Design review of an antibody Fv against SecB

The target is the protein-export chaperone SecB from Bacteroidia.

Target sequence: MVEKQLKFEHPFRIYEIKTNSFSVKDLKSEEAESFSAKDLTFKTRPSFGFDEELRVIKVSLNISYSYKEEDYLRIDVDTIFEIAEVENLPLQDKNLLATLLGIAFSTTRGIILTLTVGNFMNKFYLPIINPSEIIEDSFK

Starting Fv: VH: QVQLQQSGAELARPGASVKLSCKASGYDFDESFMQWLKQRPGQGLEWIGAILIRNGNAKFTQKFKDKATLTADKSSTTAYMQLSSLASEDSAVYYCARQEGLRDDHMYWGQGTTLTVSS VL: QAVVTQESALTTSPGETVTLTCRSSTGADVARQDVNWVQEKPDHLFTGLIGGTSNRMPGVPARFSGSLIGDKAALIITGAQTEDEAIYFCALWINFLYVFGGGTKLTVL

Predicted structure:
């Protein structure tokens, strides 16, 4: 096999990723012993920010893991994308927005796994989502 | 380390234009956000605008949108601000300041360039 | 638009703890915005102190710290020294631009 050099030749690129806040609790001993994965839910609140002058799109993800209606993990992550060589931001390009959301969501899944090393929640993963469905709902 | 060296003092007449420079070193110039600020004597700081070096796009405070133009030369790692239609209120010290990205983080300052507009 | 307010002047003595504050008087919630602190010494010498509300720049003495106190951002100088006599600006990072306060002149007698 030949090692390949990665090239980033897309109409957009990741400019910056930042974790704005993160918190996680330990389960109490009794809760850990009786834990049921079916009581674990994942909540997400995505939003988009645009800056026409700088030509950037910000995908903001607010995510929580809830067990029996109590939040045990919360995280806020911003992923900032630079949009190459366009006169206007493609604010109605649903395919682009879905792609950016997918990237941000997958990135956040990895961040959570890294930050939860040693915590009980480390063995649970953000579900695979359909970004296009989320974007379509946002346009309604 | 991060260093920003600004051009020397400028004397200009009303109605003229001037181009100020900010030579950067010690960091990845192409992946940064270069800001420009104005300070008149006895006044606070005014944020003029900033340029995202990689793509050359710039953002300005409304007051400066028709006054300032921001550019950069990646090969010389130098940022520029051109001020047009100079007037006496443009007499000030002008600073460049570097921010690592598009989040609030450590800000590194140039030494300033004094502009005097004499009528 | 947001207006950032700082004390115009404060006086302290060597060894005392002094707190400079920074708040928005319109629309912006300082607790939800990143805050930058900058020191101006004579001859227009600007030095960054704090970014991201509380992240001290390399080389800045440990006596400088940044935090949030209620709806205000604070720059705390624990054990002020005579060389800390300067003007201190805060700036709010809002929608990819900074809004600067008017600055606080700190006198150390």
């Amino acid at each position: 096999m030949v090692e390949k050099q990665l090239k980033f030749e897309h109409p957009f690129r990741i400019y910056e990723i930042k974790t704005n806040s993160f918190s996680v609790k330990d389960l109490k001993s009794e809760e850990a012993e009786s834990f049921s994965a079916k009581d674990l839910t994942f909540k997400t609140r995505p939003s988009f920010g645009f800056d026409e002058e700088l030509r950037v799109i910000k995908v903001s993800l607010n995510i929580s893991y809830s067990y029996k209606e109590e939040d045990y993990l919360r995280i806020d992550v911003d992923t900032i994308f630079e949009i190459a060589e366009v006169e206007n931001l493609p604010l109605q390009d649903k395919n682009l927005l879905a792609t950016l959301l997918g990237i941000a969501f997958s990135t956040t899944r990895g961040i959570i796994l890294t930050l939860t090393v040693g915590n009980f929640m480390n063995k649970f993963y953000l579900p695979i989502i359909n970004p296009s469905e989320i974007i379509e709902d946002s346009f309604k | 380390q991060v260093q920003l060296q600004q051009s020397g003092a400028e004397l200009a007449r009303p109605g003229a234009s001037v181009k100020l420079s900010c030579k950067a070193s010690g960091y990845d110039f192409d992946e940064s956000f270069m800001q420009w600020l104005k300070q008149r004597p006895g006044q606070g700081l005014e944020w003029i605008g900033a340029i995202l070096i990689r793509n050359g796009n710039a953002k300005f405070t409304q007051k400066f949108k028709d006054k300032a133009t921001l550019t950069a030369d990646k090969s010389s790692t130098t940022a520029y601000m051109q001020l047009s239609s100079l007037a006496s209120e443009d007499s000030a010290v002008y600073y460049c300041a570097r921010q690592e990205g598009l989040r609030d983080d450590h800000m590194y300052w140039g030494q300033g360039t004094t502009l005097t507009v004499s009528s | 638009q947001a207006v950032v307010t700082q004390e115009s002047a404060l006086t302290t003595s060597p060894g005392e703890t002094v707190t400079l504050t920074c708040r928005s008087s319109t629309g912006a919630d300082v607790a939800r915005q990143d805050v930058n602190w900058v020191q101006e010494k004579p001859d227009h010498l600007f030095t960054g102190l704090i970014g991201g509300t509380s992240n001290r720049m390399p080389g800045v003495p440990a006596r400088f710290s940044g935090s949030l106190i209620g709806d205000k951002a604070a720059l705390i100088i624990t054990g002020a020294q005579t060389e800390d006599e300067a003007i201190y600006f805060c700036a709010l990072w809002i929608n990819f631009l900074y809004v600067f306060g008017g600055g606080t002149k700190l006198t150390v007698l």

Nothing here is measured in a lab: structures and outcomes alike are computed predictions.

The first candidate is H:Glu100Ile, in CDR-H3, where the glutamate only grazes target Tyr15. (H: and L: mark the antibody's heavy and light chains, unprefixed residues are the target's, and each chain is numbered sequentially.) Predicted affinity falls, and the starting design remains the parent. The variant has no reliable pose, and so faint a contact does not explain the loss.

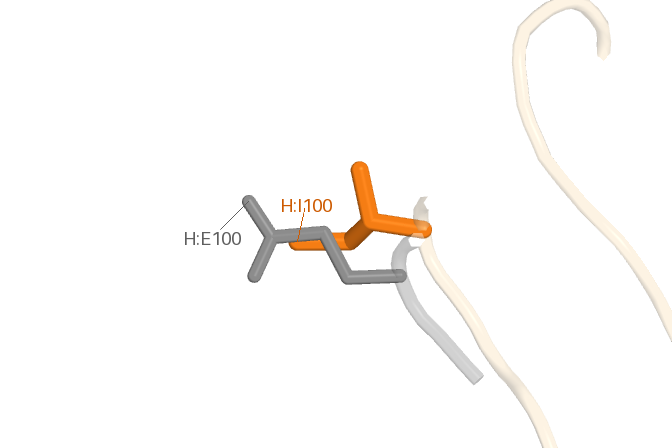
H:Glu100Ile, with the old side chain gray and the new one orange; target residues, blue in these close-ups, are too distant to appear here. Throughout, dashed lines are the polar contacts of just the one model drawn; only those that persist from model to model count as bonds in the text.

H:Asn57Arg replaces a CDR-H2 residue that rests against Leu54 and Arg55. Predicted affinity is essentially unchanged, and the parent stays. The arginine keeps both contacts and adds a salt bridge to Glu85. Its charge also sits beside Arg55, which may offset what the bridge offers.

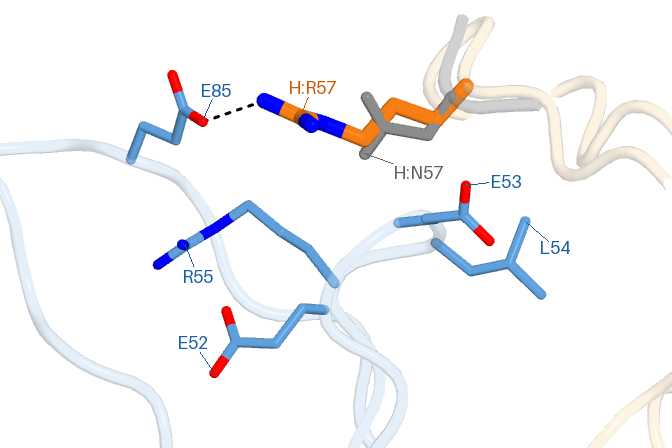
H:Asn57Arg with Glu52, Glu53, Leu54, Arg55 and Glu85.

In H:Phe33Gly + H:Arg54Lys, the CDR-H1 phenylalanine lies against Leu54, while the CDR-H2 arginine forms a salt bridge with Glu82 and presses against the like-charged Arg13. The pair is expected to hurt and is dropped. No dependable pose emerges. Glycine may leave a cavity or loosen the loop, and lysine may pair less well with Glu82, but the two effects cannot be separated.

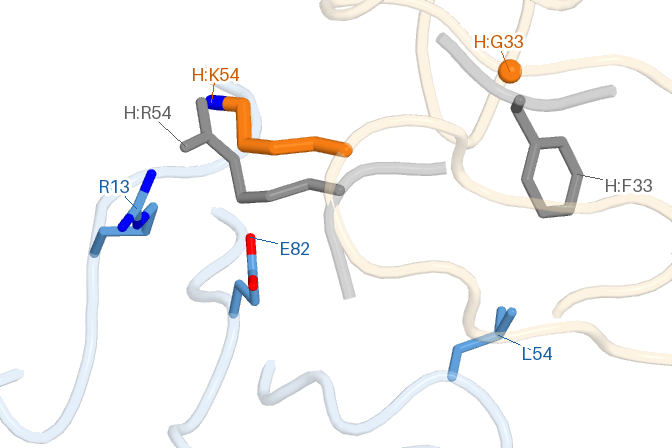
H:Phe33Gly + H:Arg54Lys with Arg13, Leu54 and Glu82.

The next candidate is H:Arg103Thr + L:Leu97Arg. The CDR-H3 arginine contacts Glu16 and Lys18, placing its charge near the lysine's, while the CDR-L3 leucine has no consistent target contact. Predicted affinity rises sharply, and this becomes the parent. H:Thr103 hydrogen-bonds to Glu16 through both backbone and side chain, and fits against Glu16, Lys18 and Ile80. A small, neutral hydroxyl side chain plausibly suits this pair of opposite charges, engaging one without repelling the other. L:Arg97 shows no consistent contact in this model, but neither substitution is tested alone, so the gain belongs to the pair.

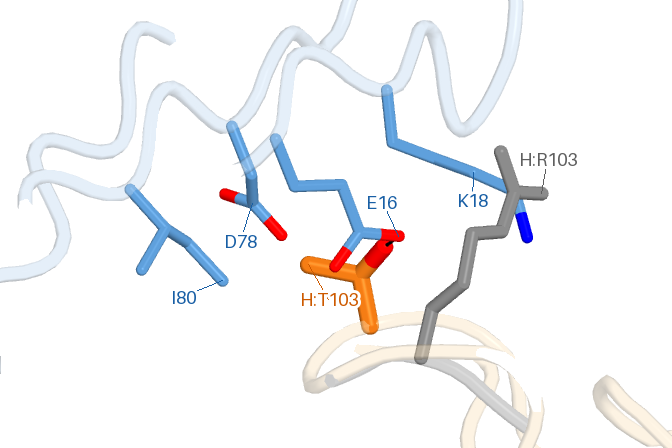
H:Arg103Thr with Glu16, Lys18, Asp78 and Ile80.

H:Arg54Gln + H:Asn57Asp alters two CDR-H2 residues. The arginine still bridges to Glu82 beside Arg13, and the asparagine now hydrogen-bonds to the backbone of Leu54 as well as touching that residue. The predicted effect is strongly negative, so both substitutions are discarded. The model cannot place this variant with confidence. Glutamine cannot form the salt bridge, and aspartate lacks the amide that can donate to a backbone carbonyl. Together they also make the loop more negative near several target carboxylates.

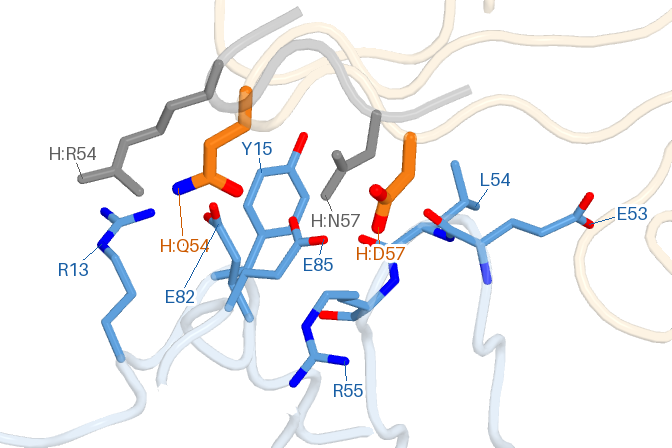
H:Arg54Gln + H:Asn57Asp laid onto the parent's pose, with Arg13, Tyr15, Glu53, Leu54, Arg55, Glu82 and Glu85.

H:Lys59Ile changes a CDR-H2 lysine that lies along Asp51, Glu53 and Leu54 and forms a salt bridge with Asp51. The variant is predicted to bind much more weakly and is set aside. There is no trustworthy pose to inspect, but this single substitution shows that the position matters. The likely reason is that lysine offers both a long aliphatic stem and a positive tip to this acidic patch, whereas isoleucine is short, branched and uncharged.

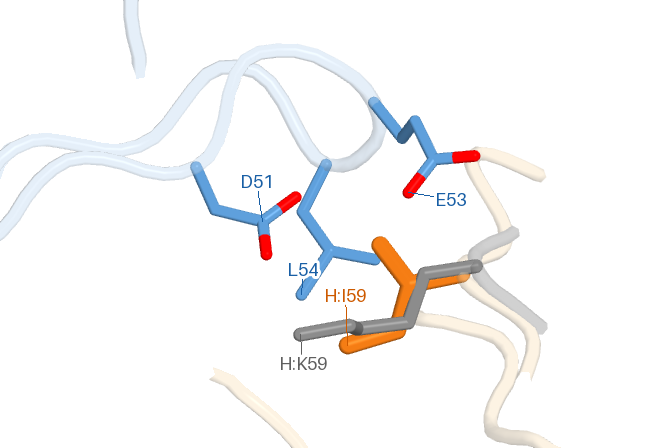
H:Lys59Ile laid onto the parent's pose, with Asp51, Glu53 and Leu54.

In H:Glu31Ser + L:Phe96Tyr, the CDR-H1 glutamate makes a backbone hydrogen bond with Tyr15, and the CDR-L3 phenylalanine sits against Phe50, Asp51, Leu54 and Val56. The combination is expected to help and becomes the parent. Serine keeps the backbone bond, and tyrosine keeps the ring's contacts except Phe50. Elsewhere, H:Arg54 gains a hydrogen bond to the Ile14 backbone and H:Lys59 gains a salt bridge to Glu53. The benefit may come from a small resettling of the interface, and it cannot be assigned to either substitution.

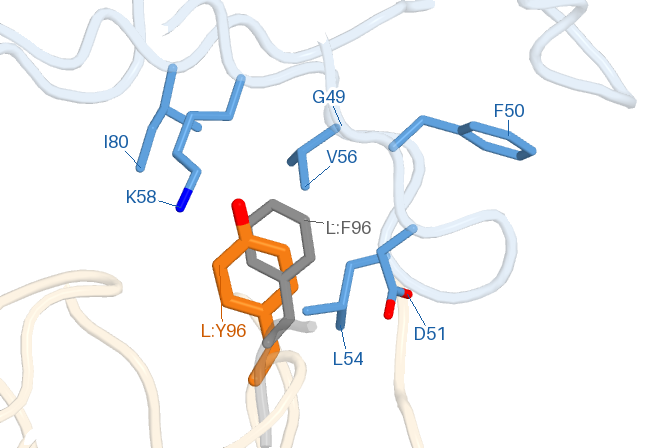
L:Phe96Tyr with Gly49, Phe50, Asp51, Leu54, Val56, Lys58 and Ile80.

H:Ser31Gly removes the side chain from the residue whose backbone bonds to Tyr15. Predicted affinity holds about level, and serine is retained. Glycine makes the same bond, as glutamate did, which suggests that this contact needs only the main chain.

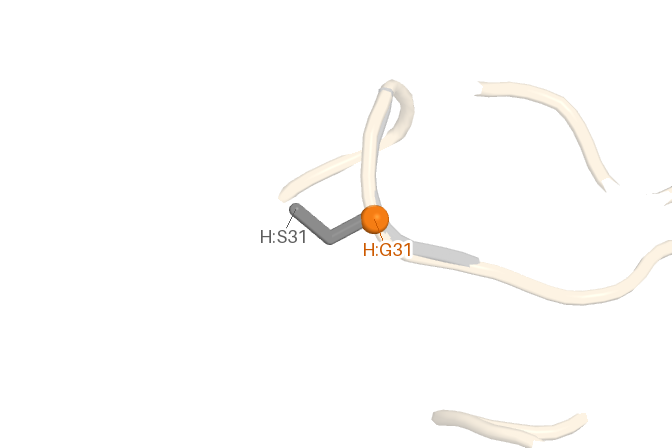
H:Ser31Gly, with no target residue near enough to be drawn.

H:Ala58Gly + L:Tyr96Lys combines a change at a CDR-H2 alanine that brushes Glu53 and Leu54 with one at the tyrosine covering Asp51, Leu54 and Val56. Predicted affinity falls steeply, and the parent is kept. No reliable pose is found. Lysine might pair with Asp51, but it probably cannot replace a flat ring over two hydrophobic residues. The glycine could also contribute by loosening the loop next to H:Lys59.

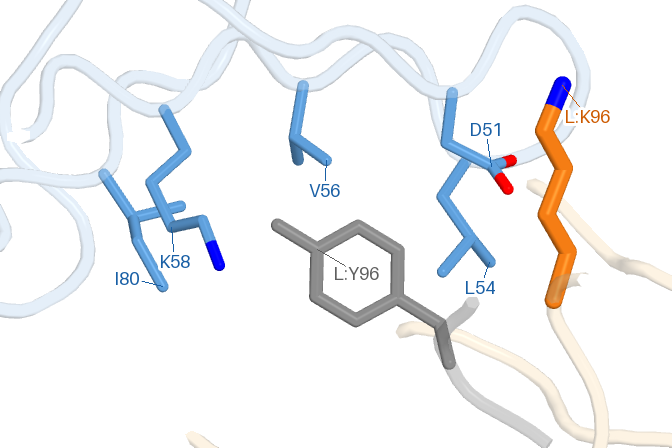
L:Tyr96Lys laid onto the parent's pose, with Asp51, Leu54, Val56, Lys58 and Ile80.

H:Asp105Leu + L:Tyr96Phe replaces a CDR-H3 aspartate with no lasting target contact, along with the same tyrosine over Asp51, Leu54 and Val56. The predicted effect is neutral, and neither substitution is adopted. The leucine also makes no lasting contact, while the phenylalanine meets Gly49, Phe50, Asp51 and Val56. H:Arg54 picks up contact with Tyr15, and H:Lys59 loses its bridge to Glu53. Unless the substitutions offset each other, the tyrosine's hydroxyl appears dispensable.

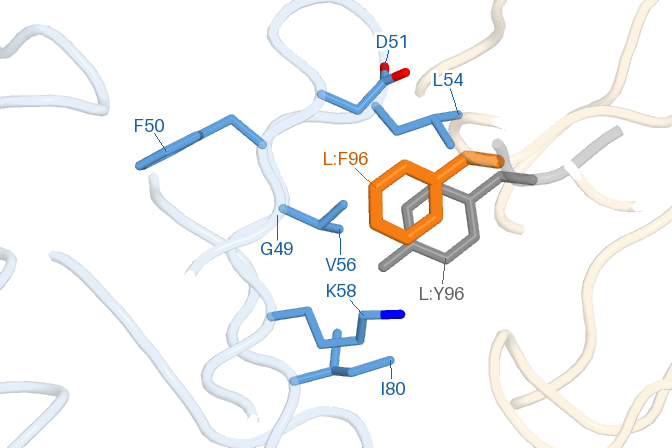
L:Tyr96Phe with Gly49, Phe50, Asp51, Leu54, Val56, Lys58 and Ile80.

L:Arg32Asn + L:Ser54Thr changes residues in CDR-L1 and CDR-L2, neither of which regularly touches the target. The variant is predicted to bind about as tightly as the parent, which stays. The new residues make no regular contact either, so these positions seem to lie outside the binding surface.

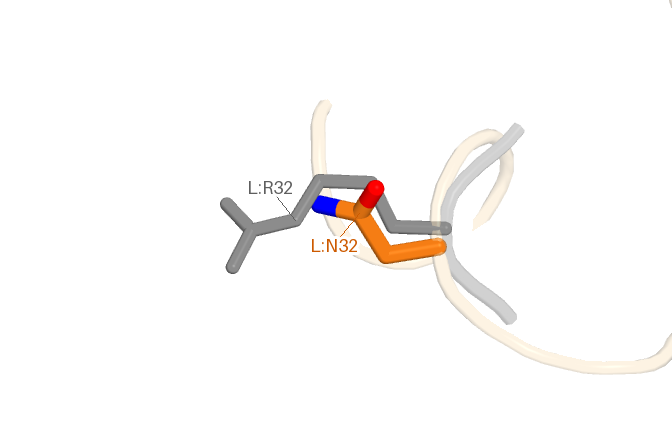
L:Arg32Asn, with no target residue within drawing range.

H:Phe33Val changes the CDR-H1 ring that lies against Leu54. Predicted affinity rises, and the candidate becomes the parent. Valine gives up that contact and only skims Tyr15, and the bridge from H:Lys59 to Glu53 is lost, so the contacts do not explain the gain. A smaller side chain may let neighboring loops settle better. Glycine here was predicted to hurt, but only in company with H:Arg54Lys, so how small this residue can be remains uncertain.

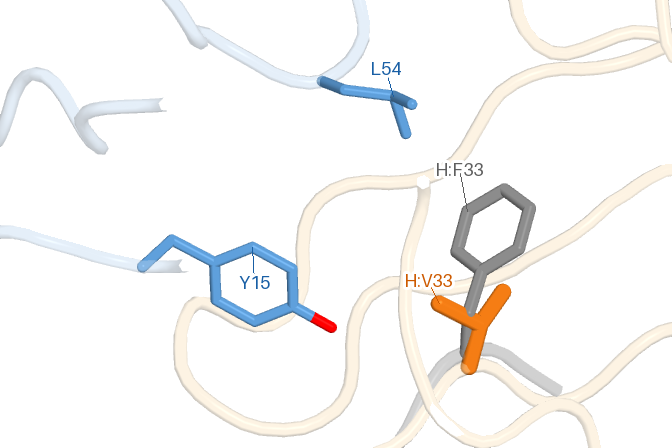
H:Phe33Val with Tyr15 and Leu54.

In H:Leu52Pro + L:Tyr96Phe, the CDR-H2 leucine rests on Tyr15, and the tyrosine still covers Asp51, Leu54 and Val56. The pair is expected to hurt badly and is not carried forward. Proline touches Tyr15 and Leu54, phenylalanine adds Phe50 and Lys58 to the ring's contacts, and H:Arg54 reaches Tyr15. However, H:Ser31 loses its hydrogen bond to Tyr15, and H:Asn55 and H:Asn57 both lose theirs to the Leu54 backbone. Since phenylalanine was tolerated earlier, proline is the likelier cause, perhaps by distorting CDR-H2. The extra packing does not seem to compensate for the lost bonds.

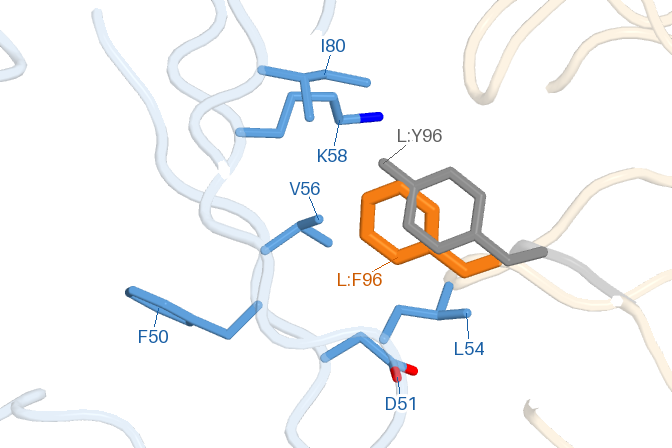
L:Tyr96Phe with Phe50, Asp51, Leu54, Val56, Lys58 and Ile80.

H:Leu102Arg + L:Arg97Gly changes the CDR-H3 leucine that nestles among Tyr15, Val56 and Ile80 and makes a backbone hydrogen bond with Glu16. It also replaces the CDR-L3 arginine, which in this parent forms a salt bridge with Glu53. The predicted effect is large and negative, and the parent stands. The variant has no well-defined pose. Putting a charge into a hydrophobic patch and removing a salt bridge could each account for the loss.

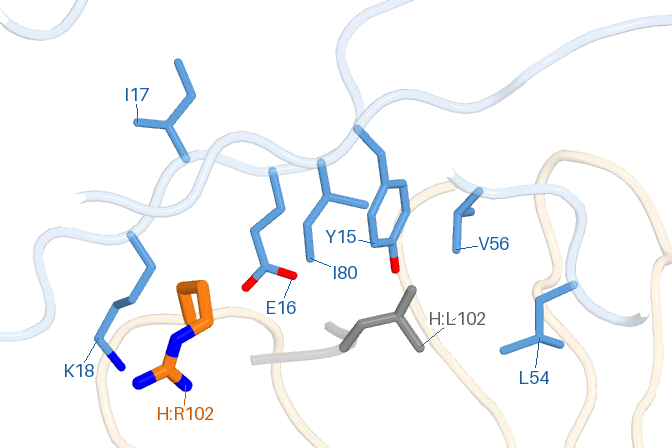
H:Leu102Arg laid onto the parent's pose, with Tyr15, Glu16, Ile17, Lys18, Leu54, Val56 and Ile80.

The best design overall carries H:Glu31Ser + H:Phe33Val + H:Arg103Thr + L:Phe96Tyr + L:Leu97Arg. It is predicted to bind much more tightly than the starting Fv, though its modelled interface is only moderately confident.

Final Fv: VH: QVQLQQSGAELARPGASVKLSCKASGYDFDSSVMQWLKQRPGQGLEWIGAILIRNGNAKFTQKFKDKATLTADKSSTTAYMQLSSLASEDSAVYYCARQEGLTDDHMYWGQGTTLTVSS VL: QAVVTQESALTTSPGETVTLTCRSSTGADVARQDVNWVQEKPDHLFTGLIGGTSNRMPGVPARFSGSLIGDKAALIITGAQTEDEAIYFCALWINYRYVFGGGTKLTVL

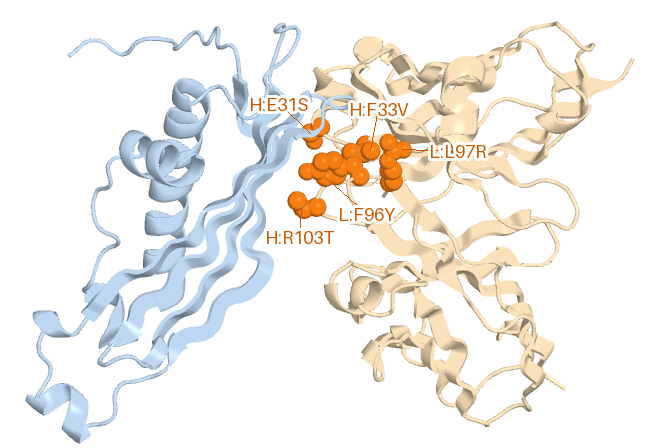
The final complex, with the target pale blue, the binder pale orange and the side chains that differ from the start as orange spheres.

Against SecB, the predictions favor hydrophobic contact with Tyr15, Leu54, Val56 and Ile80, surrounded by matched polar groups. That means leucine at H:52 and H:102 and an aromatic ring, tyrosine or phenylalanine, at L:96, with valine preferred to phenylalanine at H:33. The acidic Asp51 and Glu53 are met by positive side chains: H:Lys59, which has the clearest individual support, along with L:Arg97 and the framework residue H:Lys65. H:Arg54 and H:Asn55 engage Glu82, and the asparagines at H:55 and H:57 hydrogen-bond to the Leu54 backbone, although H:57 also accepts arginine. A small hydroxyl side chain at H:103 appears to suit Glu16 and Lys18, while H:31 reaches Tyr15 through its backbone and works with serine or glycine.

The predictions argue against isoleucine in place of H:Lys59 or H:Glu100. On evidence from paired substitutions only, they also discourage charges at H:102 or L:96, a positive charge beside Lys18, proline at H:52, loss of the arginines at H:54 or L:97, and aspartate at H:57.